The target is a DUF4258 domain-containing protein from Caldiarchaeum subterraneum: MSIVFECRDFVGRRVILWLNNWRHILAKRPWVYEHRAKIIKAVEKPDMVLEGDLGELLAVKWFKGLLEGVYLVVVYRPLNGEGFIVTA

The starting binder is a nanobody of 122 residues: QVQLQESGGGLVQPGGSLRLSCSASGSLSSLDILGWYRQALGKQRELVANIFSNGYTRYIDSVKGRFTISRDNAKNMVYLQMNSLKPEDTAVYFCNAPRIDRSGSGEMDQYWGQGTQVTVSS

Predicted starting complex, target first:
Amino acid sequence: MSIVFECRDFVGRRVILWLNNWRHILAKRPWVYEHRAKIIKAVEKPDMVLEGDLGELLAVKWFKGLLEGVYLVVVYRPLNGEGFIVTA
Amino acid sequence: QVQLQESGGGLVQPGGSLRLSCSASGSLSSLDILGWYRQALGKQRELVANIFSNGYTRYIDSVKGRFTISRDNAKNMVYLQMNSLKPEDTAVYFCNAPRIDRSGSGEMDQYWGQGTQVTVSS
């Protein structure tokens, strides 16, 4: 199992993106391929963190882009003091 | 489905003030992010300000200190108070309300109003 990246979220929790989840994200949203760094920024310095229905964390960040701006939502699940990105 | 309606635009002299309002039909109470965007003739739509459900606000640098975004949850309204208006603030202003899926899918829908014209001219 390969790690695409890891970073620290807004409270210092280690957050990991596994290759399987990255492939799932890209299958669903191919345009995300060029924006890996934005996923990291959203987890590290979100504009807002929401809680999902099953206790997931939703890191929300707005990015100025070539279009009129895009909100990125990174969903990660806490487990054993760490977080695992499940989608974006 | 959420429908957004902007109002409060108009013609004003430089240095003047306007208050934009955005009303929602439907379930505004579930909206986590509300915002104002603007689009000047021949330009891309740009963010002006956001307000989040936790009260956090965000402004672009060119309006910071002059514009204030607020929301009134009881009236289901979002406002943009625009002071010290400049000709470069001339644009159609749009209310925006992204809907974030709390099921953890990562999906987000965006809802836009139809826009209200603000013209700052001597």

The site lies mostly on the target's strands, where M48, L50, V60, W62, Y71 and V73 offer nonpolar surface beside the acidic D47. All three of the nanobody's binding loops reach it: CDR1 around position 32, CDR2 around 52 and CDR3 around 100. Numbering runs sequentially along each chain, with no antibody scheme. Every structure and every change in binding here is computed, not measured.

Round 1 makes three CDR3 swaps in the starting binder. P98 and M108 rest on target Y71, while R102 lies against target L50 and hydrogen-bonds to the backbone of target E51 and D53. Is P98M, R102V, M108W worth pursuing?

No, it is predicted to bind worse, and no reliable pose emerges. Valine lacks arginine's reach and polar tip, which may matter, but the swaps cannot be judged separately.

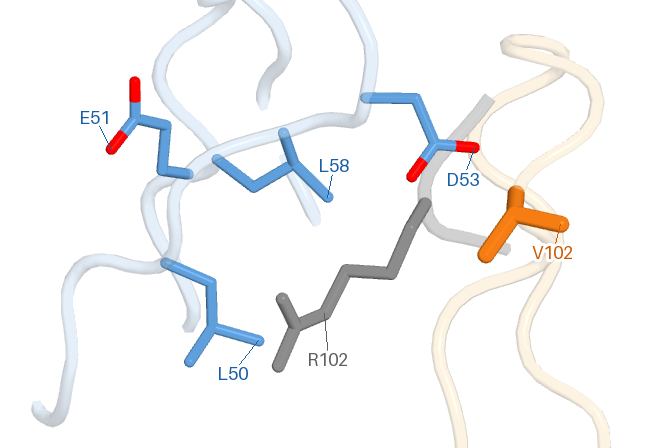
R102V on the earlier pose near target L50, E51 and D53, with the old side chain gray, the new one orange and target residues blue. In every panel, a dashed line is a polar contact in that particular model; a bond that most other predictions lack is treated as absent in the text.

In round 2, binder I100 sits among target L50, V60 and V73, while S105 and G106 only graze target R29 and its surroundings. Is I100V, S105G, G106V good or bad news?

Bad news: predicted binding suffers, and the pose is uncertain. Valine may underfill the nonpolar patch, or moving the flexible glycine may reshape the loop.

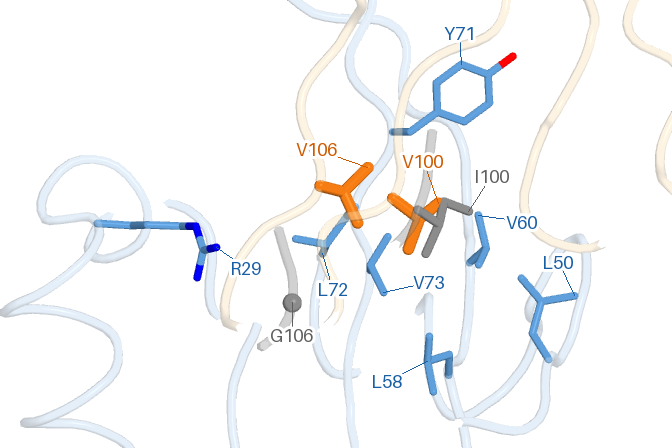
I100V and G106V on the earlier pose, near target R29, L50, V60 and V73.

In round 3, binder I33 leans on target Y71, S103 brushes target D53 and E56, and Q110 has no lasting contact. Is the binder improved by I33Y, S103T, Q110V?

It appears not; modelled binding worsens, with no dependable pose. Tyrosine may fit poorly in isoleucine's place, though the other swaps could contribute.

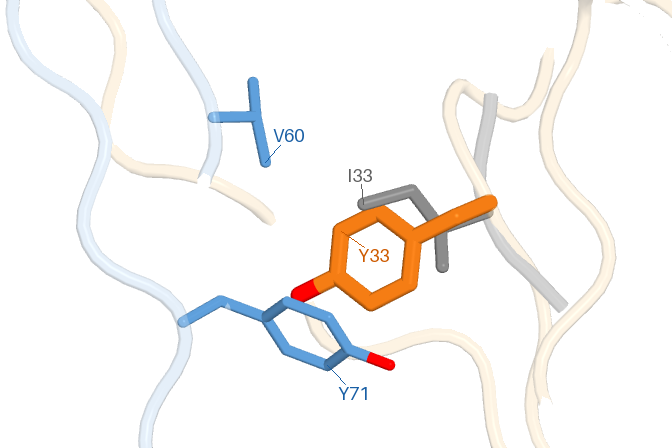
I33Y on the earlier pose, beside target V60 and Y71.

In round 4, binder F52 covers target D47 and M48, S103 skims target D53 and E56, and E107 forms a salt bridge with target K28. Would ordering F52Y, S103G, E107R give me a better binder?

No, a worse one by prediction, with no trustworthy pose. Reversing the charge at 107 would put arginine near a target lysine, a plausible but unproven cause.

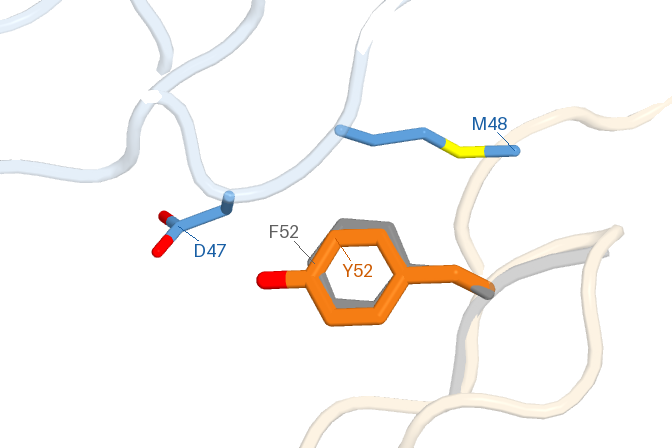
F52Y on the earlier pose, beside target D47 and M48.

Round 5 changes binder F52, which covers target D47 and M48, along with Y56 and S103, which lightly touch target D47 and D53 respectively. Up, down or flat: where does F52G, Y56K, S103T send binding?

Down, in the prediction, and the pose is unresolved. Glycine removes the whole ring at 52, which probably costs packing. The starting binder remains the current lead.

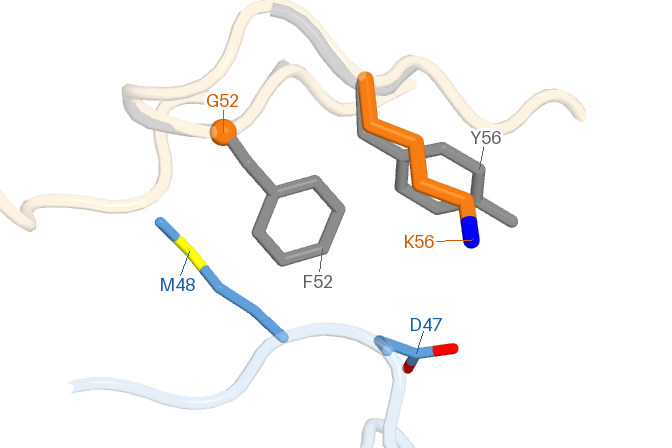
F52G and Y56K on the earlier pose, near target D47 and M48.

In round 6, binder D32 rests on target L50, F52 lies over target D47 and M48, and G106 grazes target R29, V73, V75 and T87. Is D32E, F52Y, G106R worth pursuing?

Yes, it is predicted to bind better and becomes the current lead. Y52 keeps the ring's packing and adds a hydrogen bond to target D47, whose carboxylate suits a hydroxyl. E32 reaches target M48 as well as L50, while R106 only brushes target R29. Binder N54 gains a hydrogen bond to the target D47 backbone, and I100 slips off target V73. The tyrosine is an appealing explanation, but this round does not isolate it.

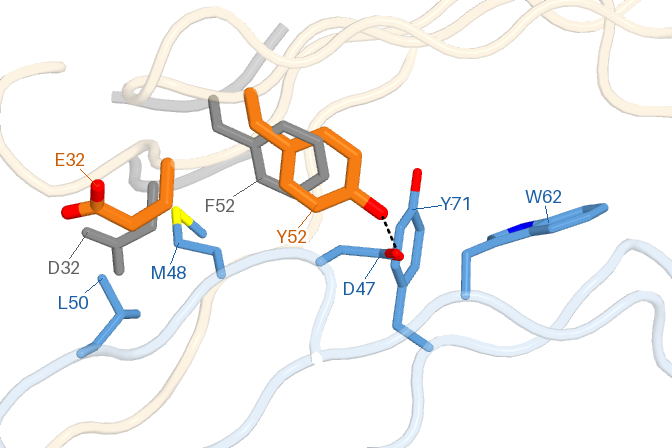
F52Y and D32E beside target D47, M48 and L50.

In round 7, binder R58 pairs with target D47 and lies against target W62, I100 meets target L50 and V60, and D101 skims target L58. Is R58S, I100V, D101G good or bad news?

Bad news: predicted binding falls sharply, leaving no reliable pose. Every side chain shrinks, so a salt bridge and nonpolar packing may be lost together.

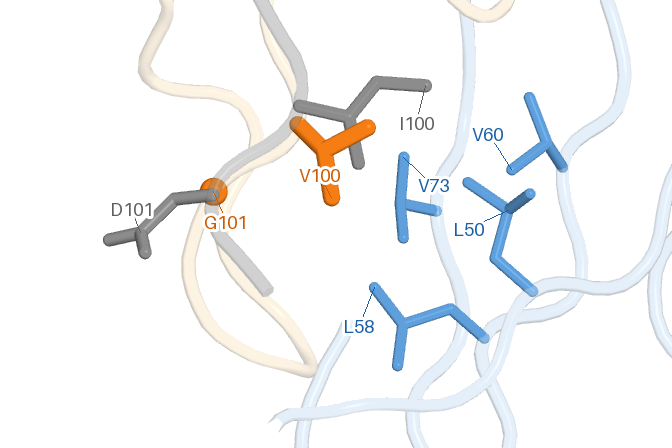
I100V and D101G on the earlier pose, near target L50, L58 and V60.

In round 8, binder I100 contacts target L50 and V60, while S103 and R106 just reach target D53 and R29 respectively. Is the current lead improved by I100L, S103V, R106S?

It appears not; modelled binding is far worse, and the pose is uncertain. Leucine matches isoleucine's size but branches differently, so shape may matter, unless the other swaps are responsible.

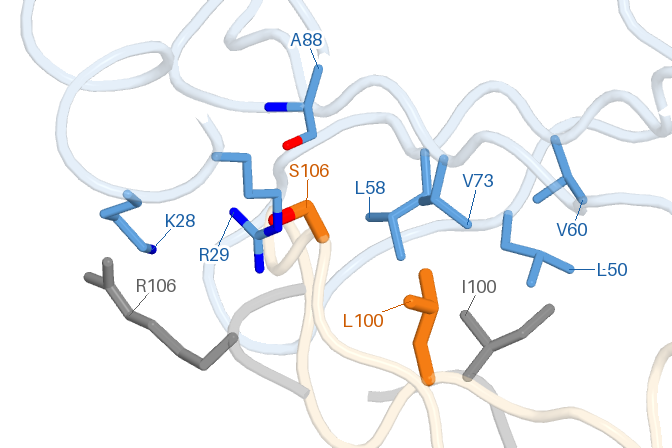
I100L and R106S on the earlier pose, near target R29, L50 and V60.

In round 9, binder I33 nestles against target M48 and Y71. Would ordering I33D give me a better binder?

No, the prediction is a far worse one, with no dependable pose. This swap stands alone, so the loss belongs to position 33. Burying a charge against methionine and an aromatic ring is probably costly.

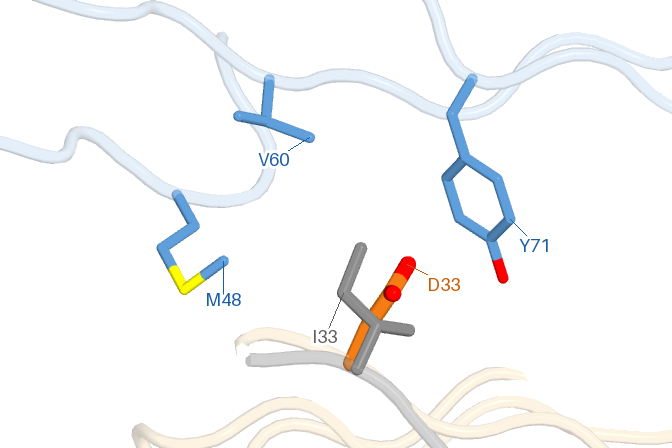
I33D on the earlier pose, near target M48, V60 and Y71.

In round 10, the ring of binder Y56 rests against target D47. Up, down or flat: where does Y56N send binding?

Up, by prediction, and N56 joins the current lead. Its amide hydrogen-bonds to the target D47 backbone, and binder M108 gains contact with target A88. This edge of the site seems to reward a polar partner more than a large ring.

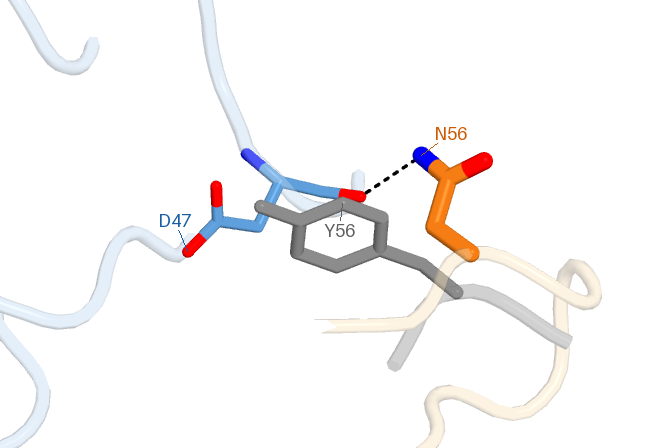
Y56N beside target D47.

In round 11, binder Y52 hydrogen-bonds to target D47 and lies against target D47, M48 and Y71. Is Y52F worth pursuing?

No, it is predicted to bind far worse, without a trustworthy pose. Only the hydroxyl is removed, which suggests that its bond to target D47 helps anchor the binder.

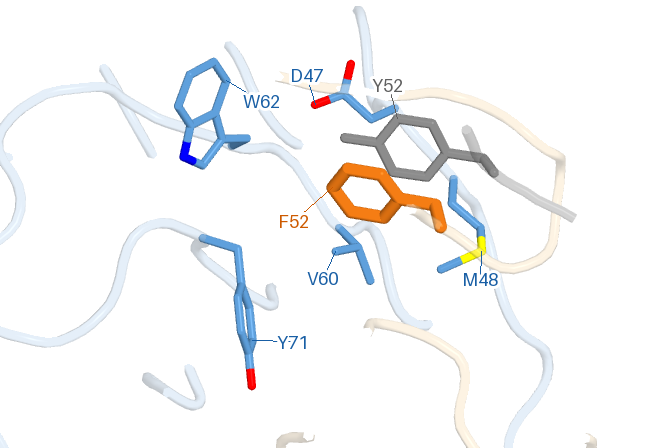
Y52F among target D47, M48 and Y71.

In round 12, binder E32 touches target M48 and L50, P98 rests on target Y71, and E107 has no lasting partner. Is E32D, P98I, E107D good or bad news?

Good news: predicted binding rises, and all three swaps enter the current lead. D107 forms a salt bridge with target R29, I98 keeps the contact with target Y71, and D32 retains only target L50. Binder I100 regains target V73 and R102 meets target G52. In exchange, binder I33 leaves target M48, M108 leaves target V73, and R102 loses its bond to the target E51 backbone. The new charge pair may help, but no swap earns the credit alone.

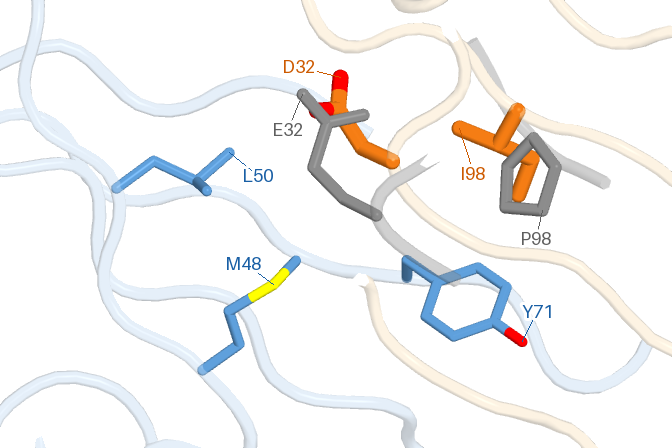
E32D and P98I near target M48, L50 and Y71.

In round 13, binder I33 leans on target Y71, S53 grazes target M48 and L50, and R102 lies along target L50 and G52. Is the current lead improved by I33N, S53T, R102N?

It appears not; modelled binding drops steeply, and the pose is unresolved. Short polar asparagines probably replace neither isoleucine's packing nor that of arginine's long stem.

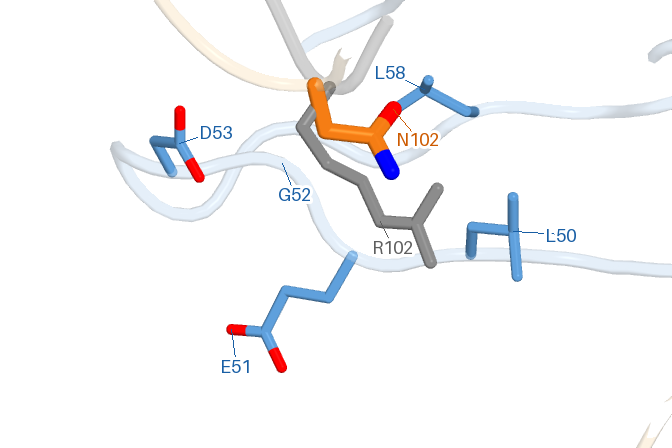
R102N on the earlier pose, near target L50, E51 and G52.

In round 14, binder S30 has no steady partner and N56 bonds to the target D47 backbone. Binder R58 pairs with target D47 and rests on target W62, close to the like charge of target K61. Would ordering S30L, N56K, R58H give me a better binder?

No, about an equivalent one by prediction, so the current lead stays. K56 takes over the salt bridge to target D47, and H58 keeps the contact with target W62. L30 finds no partner, and binder D32 leaves target L50. Moving the positive charge from 58 to 56 may roughly balance out.

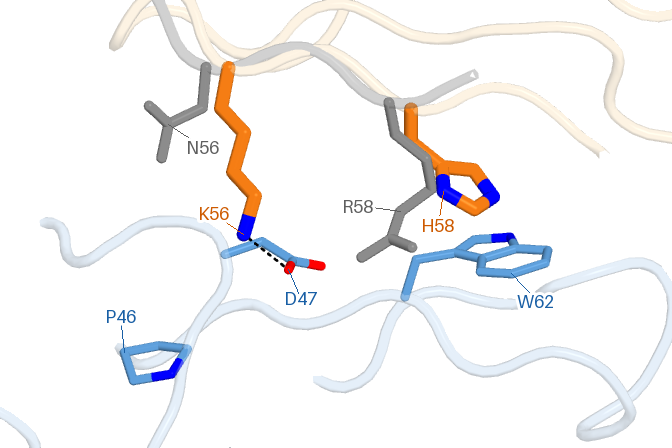
R58H and N56K near target D47 and W62.

In round 15, binder N56 bonds to the target D47 backbone, I100 sits among target L50, V60 and V73, and the S105 backbone bonds to target R29. Up, down or flat: where does N56R, I100N, S105G send binding?

Far down, in the prediction, with no reliable pose. An amide in the nonpolar patch around 100 is the likeliest cause, though it is not tested alone.

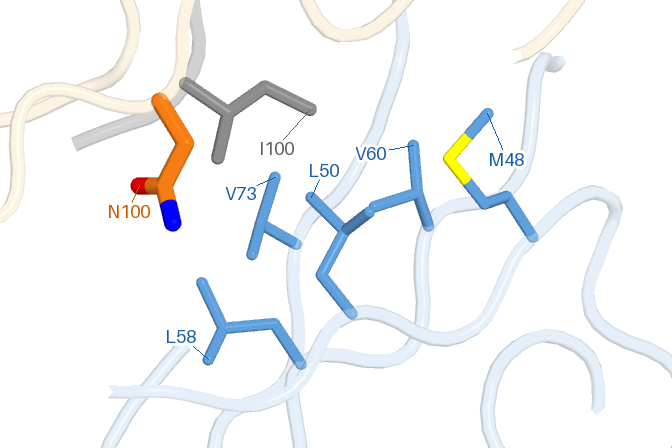
I100N among target L50, V60 and V73.

In round 16, binder Y52 bonds to target D47 and covers target M48 and Y71, G104 skims target R29, V75, I85 and T87, and M108 rests on target Y71 and A88. Is Y52F, G104H, M108F worth pursuing?

No, it is predicted to bind worse. F52 keeps its packing but loses the hydrogen bond, H104 finds no steady partner, and F108 shifts onto target V73, V86, T87 and A88. Binder R106 gains target V75 and a salt bridge with target E56, N50 settles against target Y71, and I100 leaves target V73. The additions apparently fail to offset the losses.

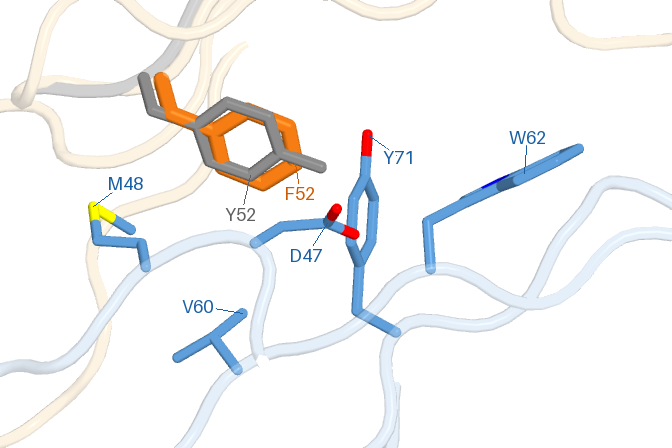
Y52F near target D47, M48 and Y71.

Round 17 revisits binder Y52, still bonded to target D47 and lying against target M48 and Y71. Is Y52F alone good or bad news for the current lead?

Bad news: predicted binding suffers, though less severely than in round 11. The ring keeps its packing and only the hydrogen bond disappears, the clearest sign that the hydroxyl matters.

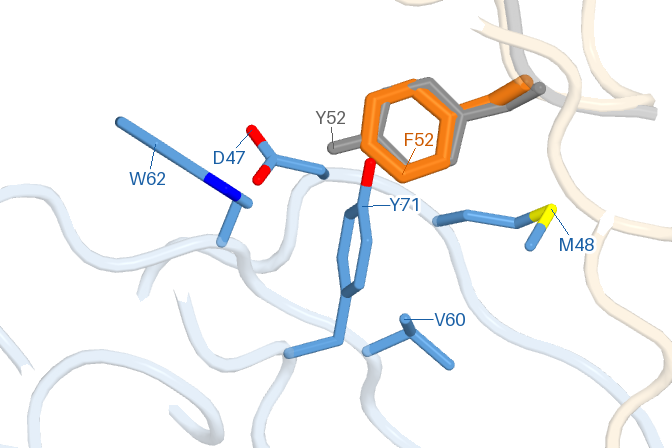
Y52F beside target D47, M48 and Y71.

In round 18, binder N50 hydrogen-bonds to target Y71, Y52 engages target D47, M48 and Y71, and R58 contacts target D47 and W62. Is the current lead improved by N50S, Y52V, R58I?

It appears not; modelled binding is far worse. S50 preserves its hydrogen bond, but V52 reaches only target M48, and I58 merely leans on target D47. Binder N54 loses target D47 and M48, and D32 loses target L50. New contacts from binder I33 to target M48 and from the S105 backbone to target K28 do not compensate. Stripping polar partners from target D47 probably explains much of the fall.

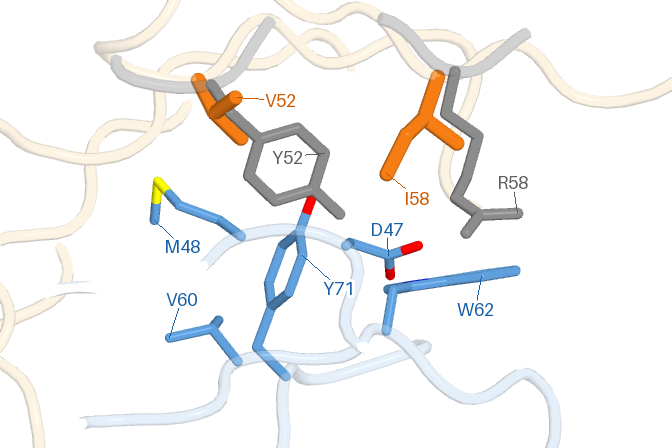
Y52V and R58I near target D47, M48, W62 and Y71.

In round 19, binder I100 sits among target L50, V60 and V73, R102 lies along target L50 and G52, and M108 rests on target Y71 and A88. Would ordering I100W, R102L, M108I give me a better binder?

No, a far worse one by prediction, and in a different pose. W100 moves to target G52, E56 and L58, hydrogen-bonding to E56, which L102 also touches. I108 meets target V73 and V86 and bonds through its backbone to target R29. Tryptophan may be too bulky for the original patch.

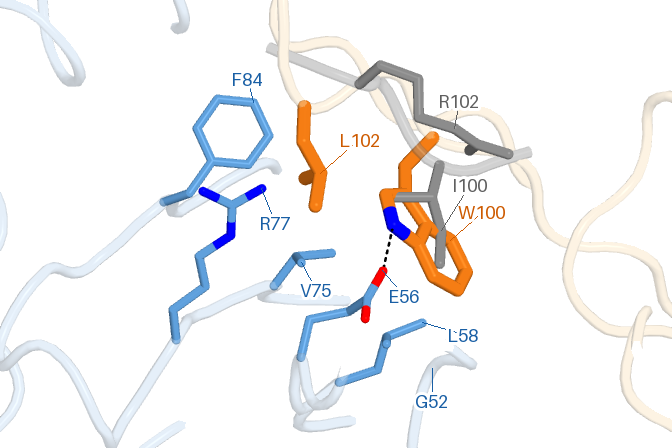
I100W and R102L near target G52, E56 and L58, with the old binder laid onto the new pose.

The best design overall is the lead from round 12, carrying F52Y, Y56N, P98I, G106R and E107D. It is predicted to bind far better than the start, although its modelled interface is only moderately confident. Its sequence is: QVQLQESGGGLVQPGGSLRLSCSASGSLSSLDILGWYRQALGKQRELVANIYSNGNTRYIDSVKGRFTISRDNAKNMVYLQMNSLKPEDTAVYFCNAIRIDRSGSRDMDQYWGQGTQVTVSS

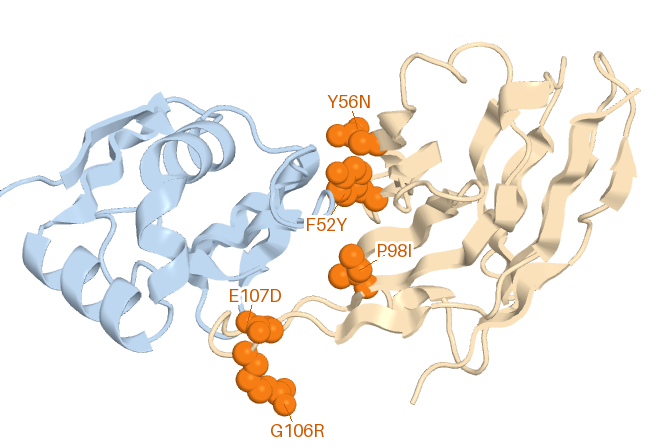
The final complex, with the target pale blue, the binder pale orange and side chains that differ from the start as orange spheres.

So what does this target want from a binder? The predictions favor polar partners around target D47: tyrosine at 52, asparagines at 54 and 56 for the backbone, and a positive charge nearby, as at 58. Single swaps support Y52 and N56 most directly.

They also favor nonpolar cover for target L50, V60, Y71 and V73, supplied by binder I33, I98, I100 and M108, with the stem of R102 along target L50. Binder N50 hydrogen-bonds to target Y71, framework L47 and R58 rest on target W62, and D107 pairs with target R29, though none of these contacts is tested alone.

The predictions argue against removing the hydroxyl at 52 or placing an acid at 33. Every variant that replaces I33, I100 or R102 also fares worse, but the swaps at 100 and 102 always come with others, so keeping those two is a reasonable precaution rather than a proven requirement.